A surface crowded with carboxylates poses an awkward problem for a binder, because acidic groups are well solvated and costly to bury without a partner. The site considered here, on a beta-lactamase-related domain-containing protein from Nocardia, mixes aspartates and glutamates with threonines and nonpolar side chains across strands, helices and loops. The binder is an 84-residue helical minibinder. All structures and changes in binding described here are computed predictions, and none has been measured.

The target sequence is: MLEGVGPTRFAADLHDFLEQVRQKGQMPGLAAAVWWGSEPYAAAVTGFRKRNDPTPVTIGDRWHLGSNTKAMTATLIGLFVDRGVVRFEDQLNELLGGDQLHPGYAAVTVEQLLQHRGGAPENPPPHMRKHMSTDGIEPAAARAAAVTTILADSPAHTPGKYAYSNVGYMILGAALQRLCGASWESLMRTELFTPLRMNSAGFGGPGSPGTTDQPWGHNSTLEPMPPGPLSDNPPAFGPAGTVHCTLTDWGRFLGQHLAGARGAPSILSTVTMARLHQPARGGDYAAGWIVLTPEWANGPVLTHTGSNTLWTAETLLAPANNLIFAVVTNCGDDQAHQAVDDVTGWLIDNCTTGQTRGHPNR

The starting design, which is the first baseline, is: MELSEEFKKVVEKAKKKFVEDNPDDPDAEKVFDENFEKALKESKSESEVARKLVSNLKGYKGFRRARRLFTIHFGRTPLGLLNI

Co-folded model of the target and the binder:
């Protein structure tokens, strides 16, 4: 529990750096946490839940993770792979039915979609996005309908080639719904959030309308956007980027991937976890993870960013160093993206270079 | 100026990603290379090259991915890879 992490010199230095970065970027709130393995090591929070409101950010606050959701959707796929419900090699023609599927998508696999090699467009067209928001239908049906409509046309990109796609992850969500007879949201709750005790996890912008019980997102002119339809993409986008949770609960998820990458027991079998962490030949994108090999890390790191333009979140796992970093803010302009990068860079410098600074060795 | 092997690899990766992020621009590779050469000529260190390259790419799709690659590989140094 990050709430129980006591003060240290490292945590004080982290706090001071966050405040410096927050003021420079004119951000409402900014928070970061560090784990050594499964153990909370340090956390710091700065600023406010809502611009021009004195309510401070707390460590118990919930943050929109954006595309960091994709690693969670990939993990859900991995759970059903371990159970024999689906295979990474399964083709769309088998998963979604061939009659309405454009032939160019027929042989596209689960693995290709996870790695952004499915040929799907980056996003649904704007009129379809508006329609998803105003239909009044539940997210699972809207997702399935959008996927069916999009896949009736030829691929936007050559299957096999990398092209980042929110639609690709919506397709994965729709496939799981068809296979399991339940919404992606329900499967996320029953198969991922509950087993990992991620009790703060939910979908969309966090918080209750009309209150500051959670951080509000802020647009590019720093206008606070109230919880509700204005604070996220349509719920049909769920599998690509609608999850919110506390830093503590995000750490519970991230800890499974760190443990798995280190060969320790996790929520997935060793074989499936290794598959989720393996990028395509010649590329860097695995199943919801960017995989890099910086020299300081003595092995691969797993990383991802996420933003719905109103919040920004970033994580980095360094398995050989046994470290997890997470950084969150409630705005999404260029200054916010710079800030989360700067904090991640600071954490790299202070947890891995010099080896004694920030190290949990007691 | 002599560039480390790691820095050269990161530059090539950043170029590949920049081209991937601009699939409809047949000049994307040229744009990246010209801005890298400009940064190289104007710089006295790898940190300065990275900072100026990222600055030169501002406004293009892929700018943030280039910045993030350099940050993840090299962190923030005392002179600030992305500080001015």

The first candidate puts threonine in place of Glu20, in the binder's first helix, and the predicted verdict is essentially unchanged binding. Glutamate only grazes the target's Tyr162, and threonine does the same, so neither charge nor length seems to matter much here. The baseline stands.

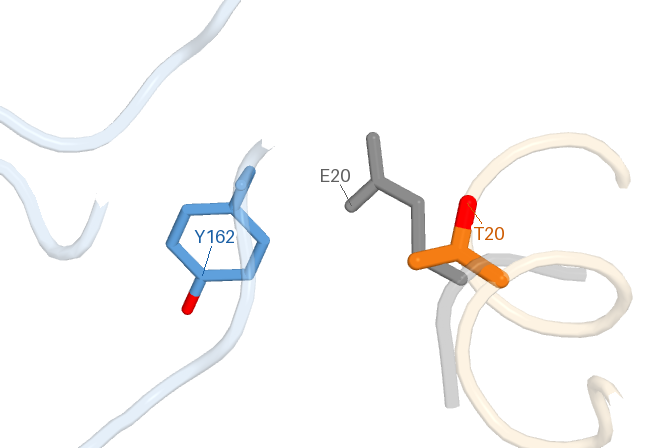
Threonine (new side chain, orange) in place of Glu20 (old side chain, gray), with the target's Tyr162 (blue). In every panel, a dashed line is a polar contact in that particular model; some don't hold up in repeat predictions, and the text doesn't count them.

With phenylalanine in place of Glu6, earlier in the same helix, the interface is expected to become far weaker. Glu6 rests against the target's Glu295 and hydrogen-bonds to its backbone, despite their like charges. Phenylalanine removes that repulsion, but its ring cannot make the bond, and the candidate has no reliable modelled placement. The polar contact appears to be worth more than the repulsion costs, and Glu6 stays.

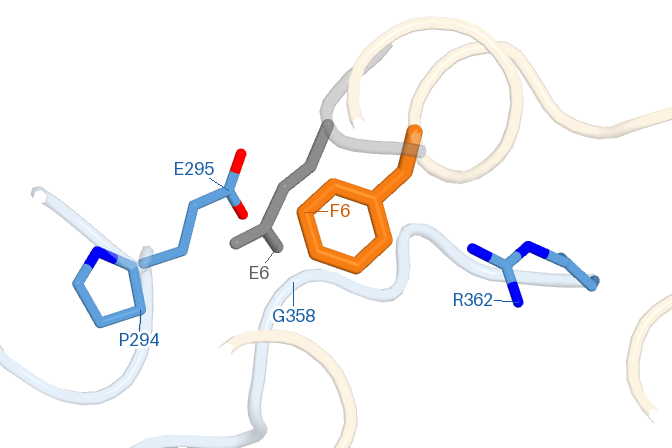
Phenylalanine in place of Glu6, with the target's Pro294, Glu295, Gly358 and Arg362.

Glutamate in place of Arg68, in the binder's fourth helix, gives a computed interface far worse than that of the baseline. The arginine lies along the target's Thr303, His304, Thr305, Glu314 and Asp341, forming a hydrogen bond to Thr303 and a salt bridge with Glu314. No dependable binding geometry emerges for glutamate, plausibly because it brings a shorter, negative side chain up against two acids. The edit is discarded.

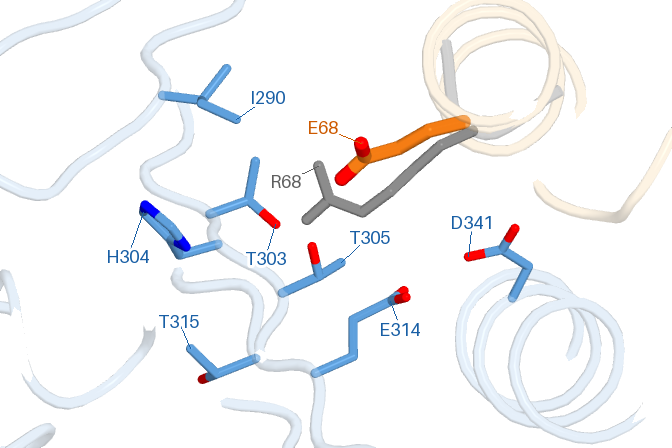
Glutamate in place of Arg68, overlaid on the baseline pose, with target residues including Thr303, Thr305, Glu314 and Asp341.

Introduced into the fourth helix, tyrosine in place of His73 produces a predicted gain in binding. Histidine contacts only the target's Pro294, whereas tyrosine covers Leu292, Thr293 and Pro294 and hydrogen-bonds to the backbone of Thr293. Either the broader packing or the new bond could account for the gain. This candidate becomes the baseline.

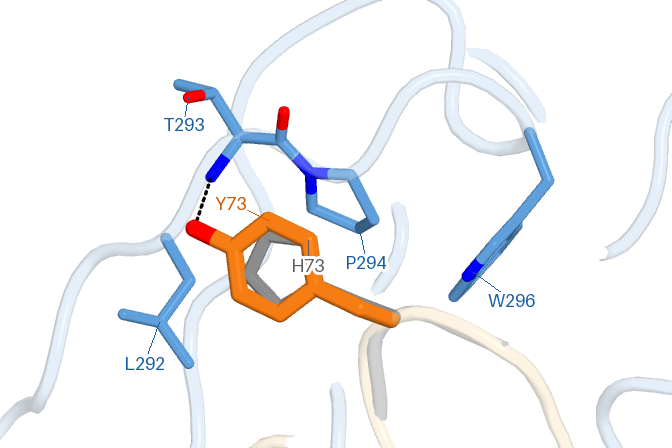
Tyrosine in place of His73, with the target's Leu292, Thr293, Pro294 and Trp296.

For phenylalanine in place of the new Tyr73, the modelled verdict is about the same binding. Removing the hydroxyl removes the hydrogen bond, but the ring still lies across the target's Leu292, Thr293 and Pro294. The advantage over histidine therefore probably comes from the packing of a larger, less polar ring. Tyr73 is carried forward.

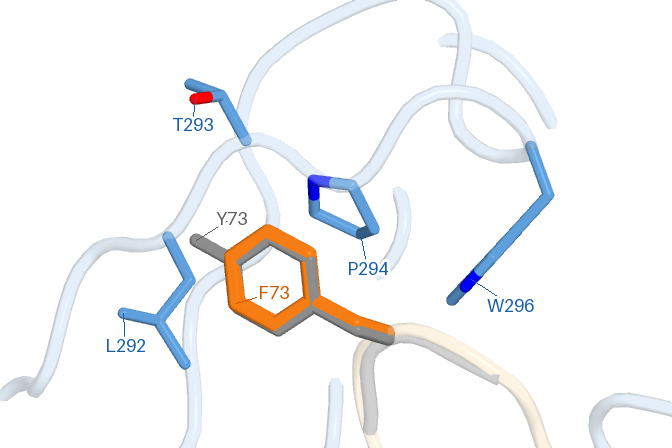
Phenylalanine in place of Tyr73, with the target's Leu292, Thr293, Pro294 and Trp296.

With isoleucine in place of Arg64, also in the fourth helix, the predicted interface becomes neither clearly stronger nor weaker. Arginine forms a salt bridge with the target's Asp334 and a hydrogen bond to His337; isoleucine loses both, but still packs against these residues and adds Gln338. Nearby, the binder's Arg67 gains a salt bridge with the target's Asp342, while its Arg68 loses the hydrogen bond to Thr303. These and other shifts seem to cancel, and the baseline is retained.

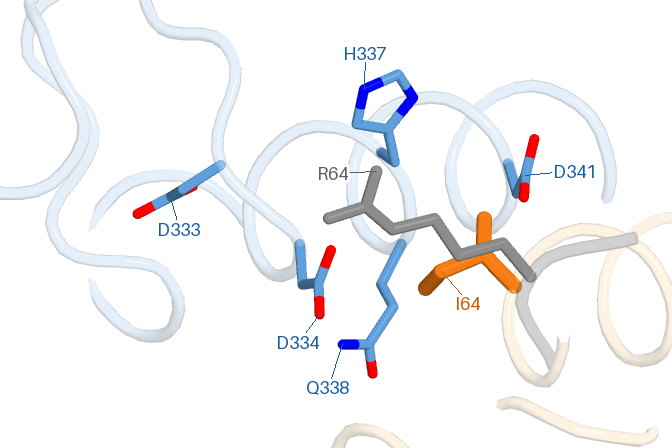
Isoleucine in place of Arg64, with target residues including Asp334, His337 and Gln338.

Methionine in place of Leu69, in the same helix, is expected to bind less well than the baseline. Both side chains meet the target's Leu292. Elsewhere, the binder's Arg65 and Arg68 gain polar contacts with the target's Tyr162 and Asp341, respectively, while its Lys13 loses a salt bridge to Asp284. This mixed exchange offers no clear explanation, although flexible methionine may fit less snugly than branched leucine. Leu69 is kept.

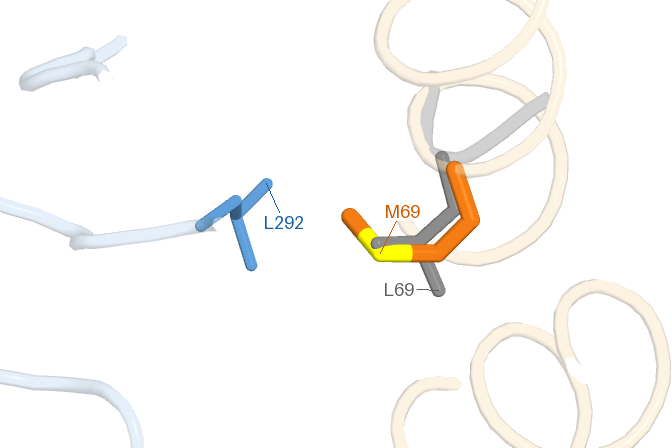
Methionine in place of Leu69, with the target's Leu292.

Introduced into the baseline's fourth helix, isoleucine in place of Phe63 produces little net change in computed binding. Phenylalanine merely brushes the target's Asp334, and isoleucine makes no lasting contact. The binder's Arg68 gains a salt bridge with the target's Asp341 as its Arg67 loses a hydrogen bond to Gln338. Position 63 appears peripheral, and the edit is not adopted.

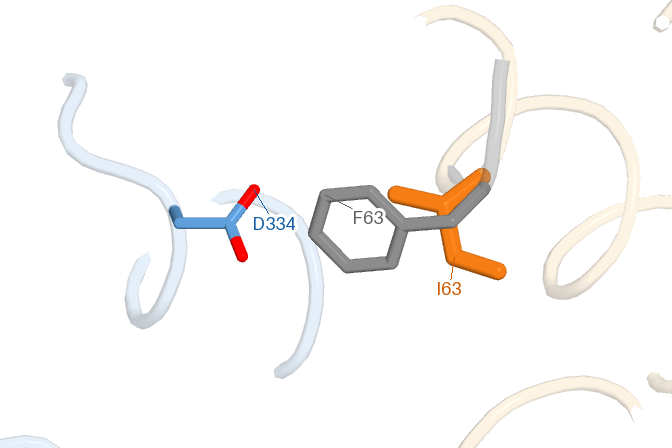
Isoleucine in place of Phe63, with the target's Asp334.

The predicted verdict on tyrosine in place of Phe74, further along that helix, is sharply reduced binding. Either ring only skims the target's Asp349, so direct contacts do not explain the loss. The binder's Glu20 gains contact with the target's Tyr162, while its Glu6 loses the bond to the Glu295 backbone, which may mean that the hydroxyl disturbs how the helices sit together. Phe74 remains.

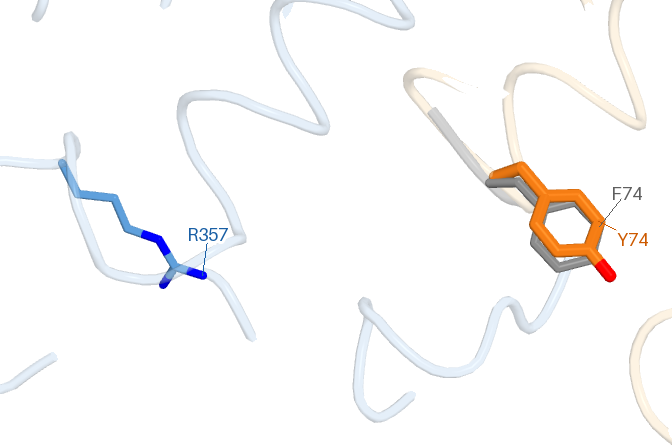
Tyrosine in place of Phe74, with the target's Arg357.

With aspartate in place of Thr71, again in the fourth helix, the modelled interface becomes much weaker. Threonine makes only glancing contact with the target's Asp341, Gly345 and Ile348, yet the aspartate candidate cannot be placed with confidence. A carboxylate here would probably be partly buried and repelled by Asp341, so a lightly engaged position is not necessarily a free one. The baseline keeps threonine.

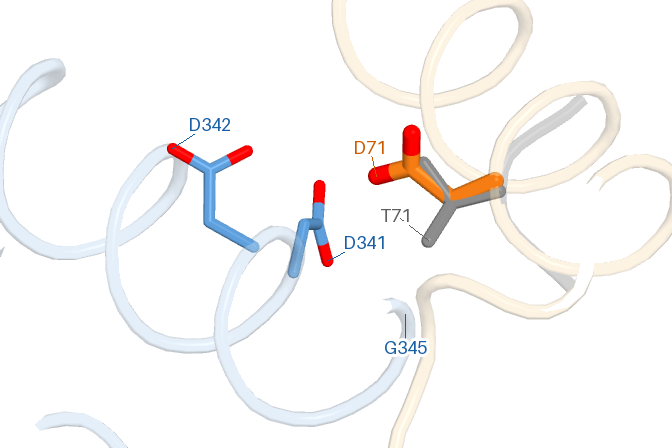
Aspartate in place of Thr71, overlaid on the baseline pose, with the target's Asp341, Asp342 and Gly345.

Arginine in place of the neighbouring Ile72 is predicted to bind far worse than the baseline. Isoleucine nestles against the target's Leu292 and Leu316, and its backbone hydrogen-bonds to Trp296. The arginine candidate yields no trustworthy arrangement, presumably because this nonpolar patch cannot house a long, charged side chain, however acidic the wider site. Ile72 is retained.

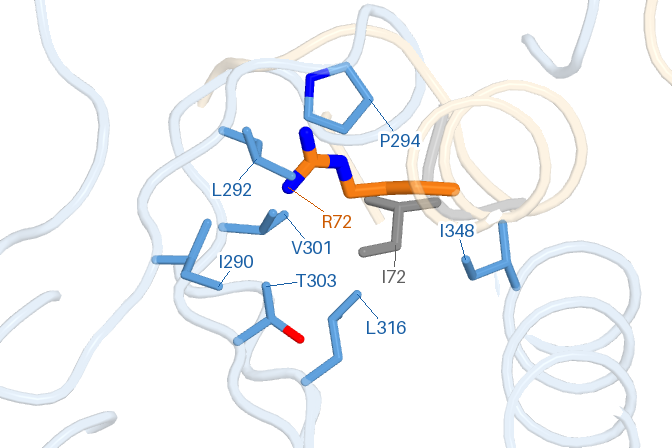
Arginine in place of Ile72, overlaid on the baseline pose, with target residues including Leu292, Val301, Thr303 and Leu316.

Introduced into the first helix, histidine in place of Lys17 produces a gain in modelled binding. The lysine's salt bridge with the target's Asp284 gives way to a hydrogen bond with the same residue. That exchange does not itself explain the gain, though histidine has less flexibility to lose and may be cheaper to desolvate. The baseline now carries both His17 and Tyr73.

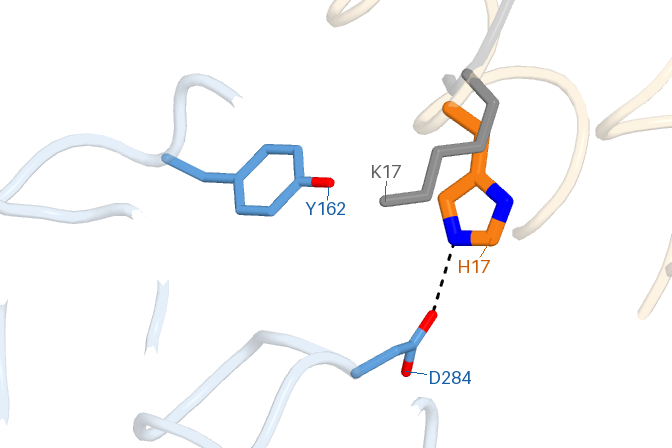
Histidine in place of Lys17, with the target's Tyr162 and Asp284.

For glutamate in place of Lys13, one helical turn away, the computed verdict is reduced binding. Lysine forms a salt bridge with the target's Asp284 and leans on Leu292. Glutamate loses both contacts and sets a like charge beside Asp284, which apparently outweighs new hydrogen bonds from the binder's Lys9 to the target's Thr293. Lys13 stays.

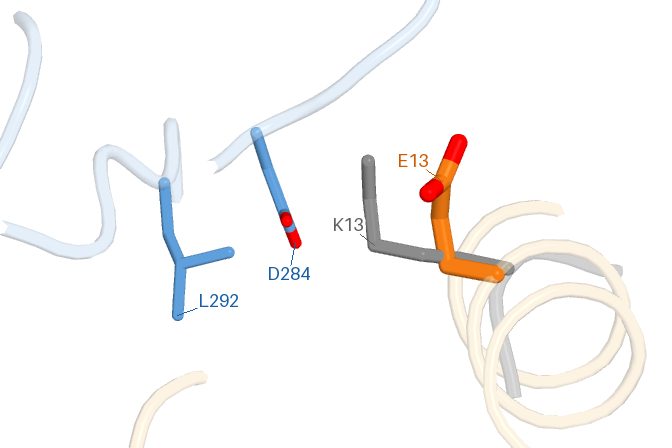
Glutamate in place of Lys13, with the target's Asp284 and Leu292.

With tyrosine in place of Leu82, in the binder's fifth helix, the interface is expected to remain about as strong. Leucine touches the target's Lys24, whereas tyrosine finds no consistent partner, suggesting that this outlying contact contributes little. The baseline is unchanged.

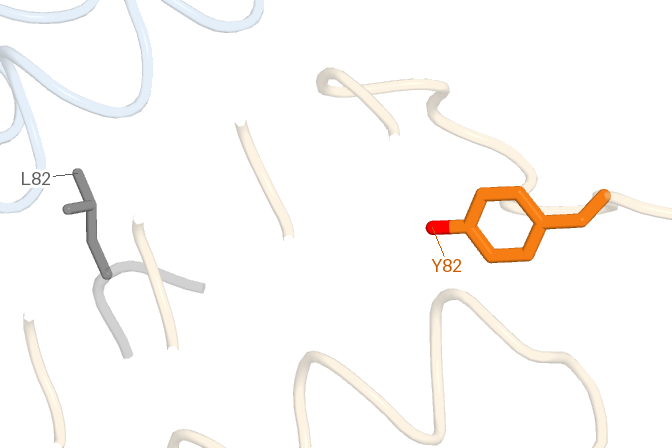
Tyrosine in place of Leu82, with the baseline binder overlaid on the candidate's pose and no target residue near enough to draw.

The best design overall carries histidine in place of Lys17 and tyrosine in place of His73. Its interface is confidently modelled, and it is predicted to bind far better than the starting design.

Its sequence is: MELSEEFKKVVEKAKKHFVEDNPDDPDAEKVFDENFEKALKESKSESEVARKLVSNLKGYKGFRRARRLFTIYFGRTPLGLLNI

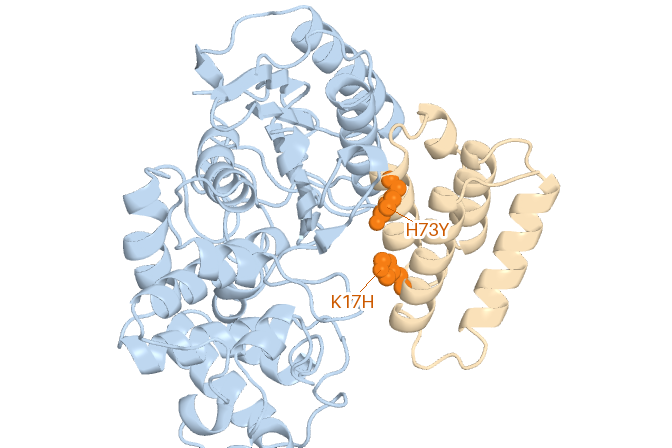
The whole final complex, with the target pale blue, the binder pale orange, and the binder's His17 and Tyr73 as orange spheres.

The predictions favor a binder whose fourth helix combines nonpolar packing with well-placed positive charge. Around the target's Leu292, they prefer branched aliphatic side chains at binder positions 69 and 72, and tyrosine or phenylalanine at 73, while arginine at 68 reaches the target's Glu314. In the first helix, they favor glutamate at 6 against the target's Glu295 backbone, and lysine at 13 with histidine at 17 facing its Asp284. Binder positions 20, 63, 64 and 82 each tolerate the one replacement tried. The edits to avoid are acids at 13, 68 and 71, arginine at 72, phenylalanine at 6, and two seemingly conservative changes, methionine at 69 and tyrosine at 74.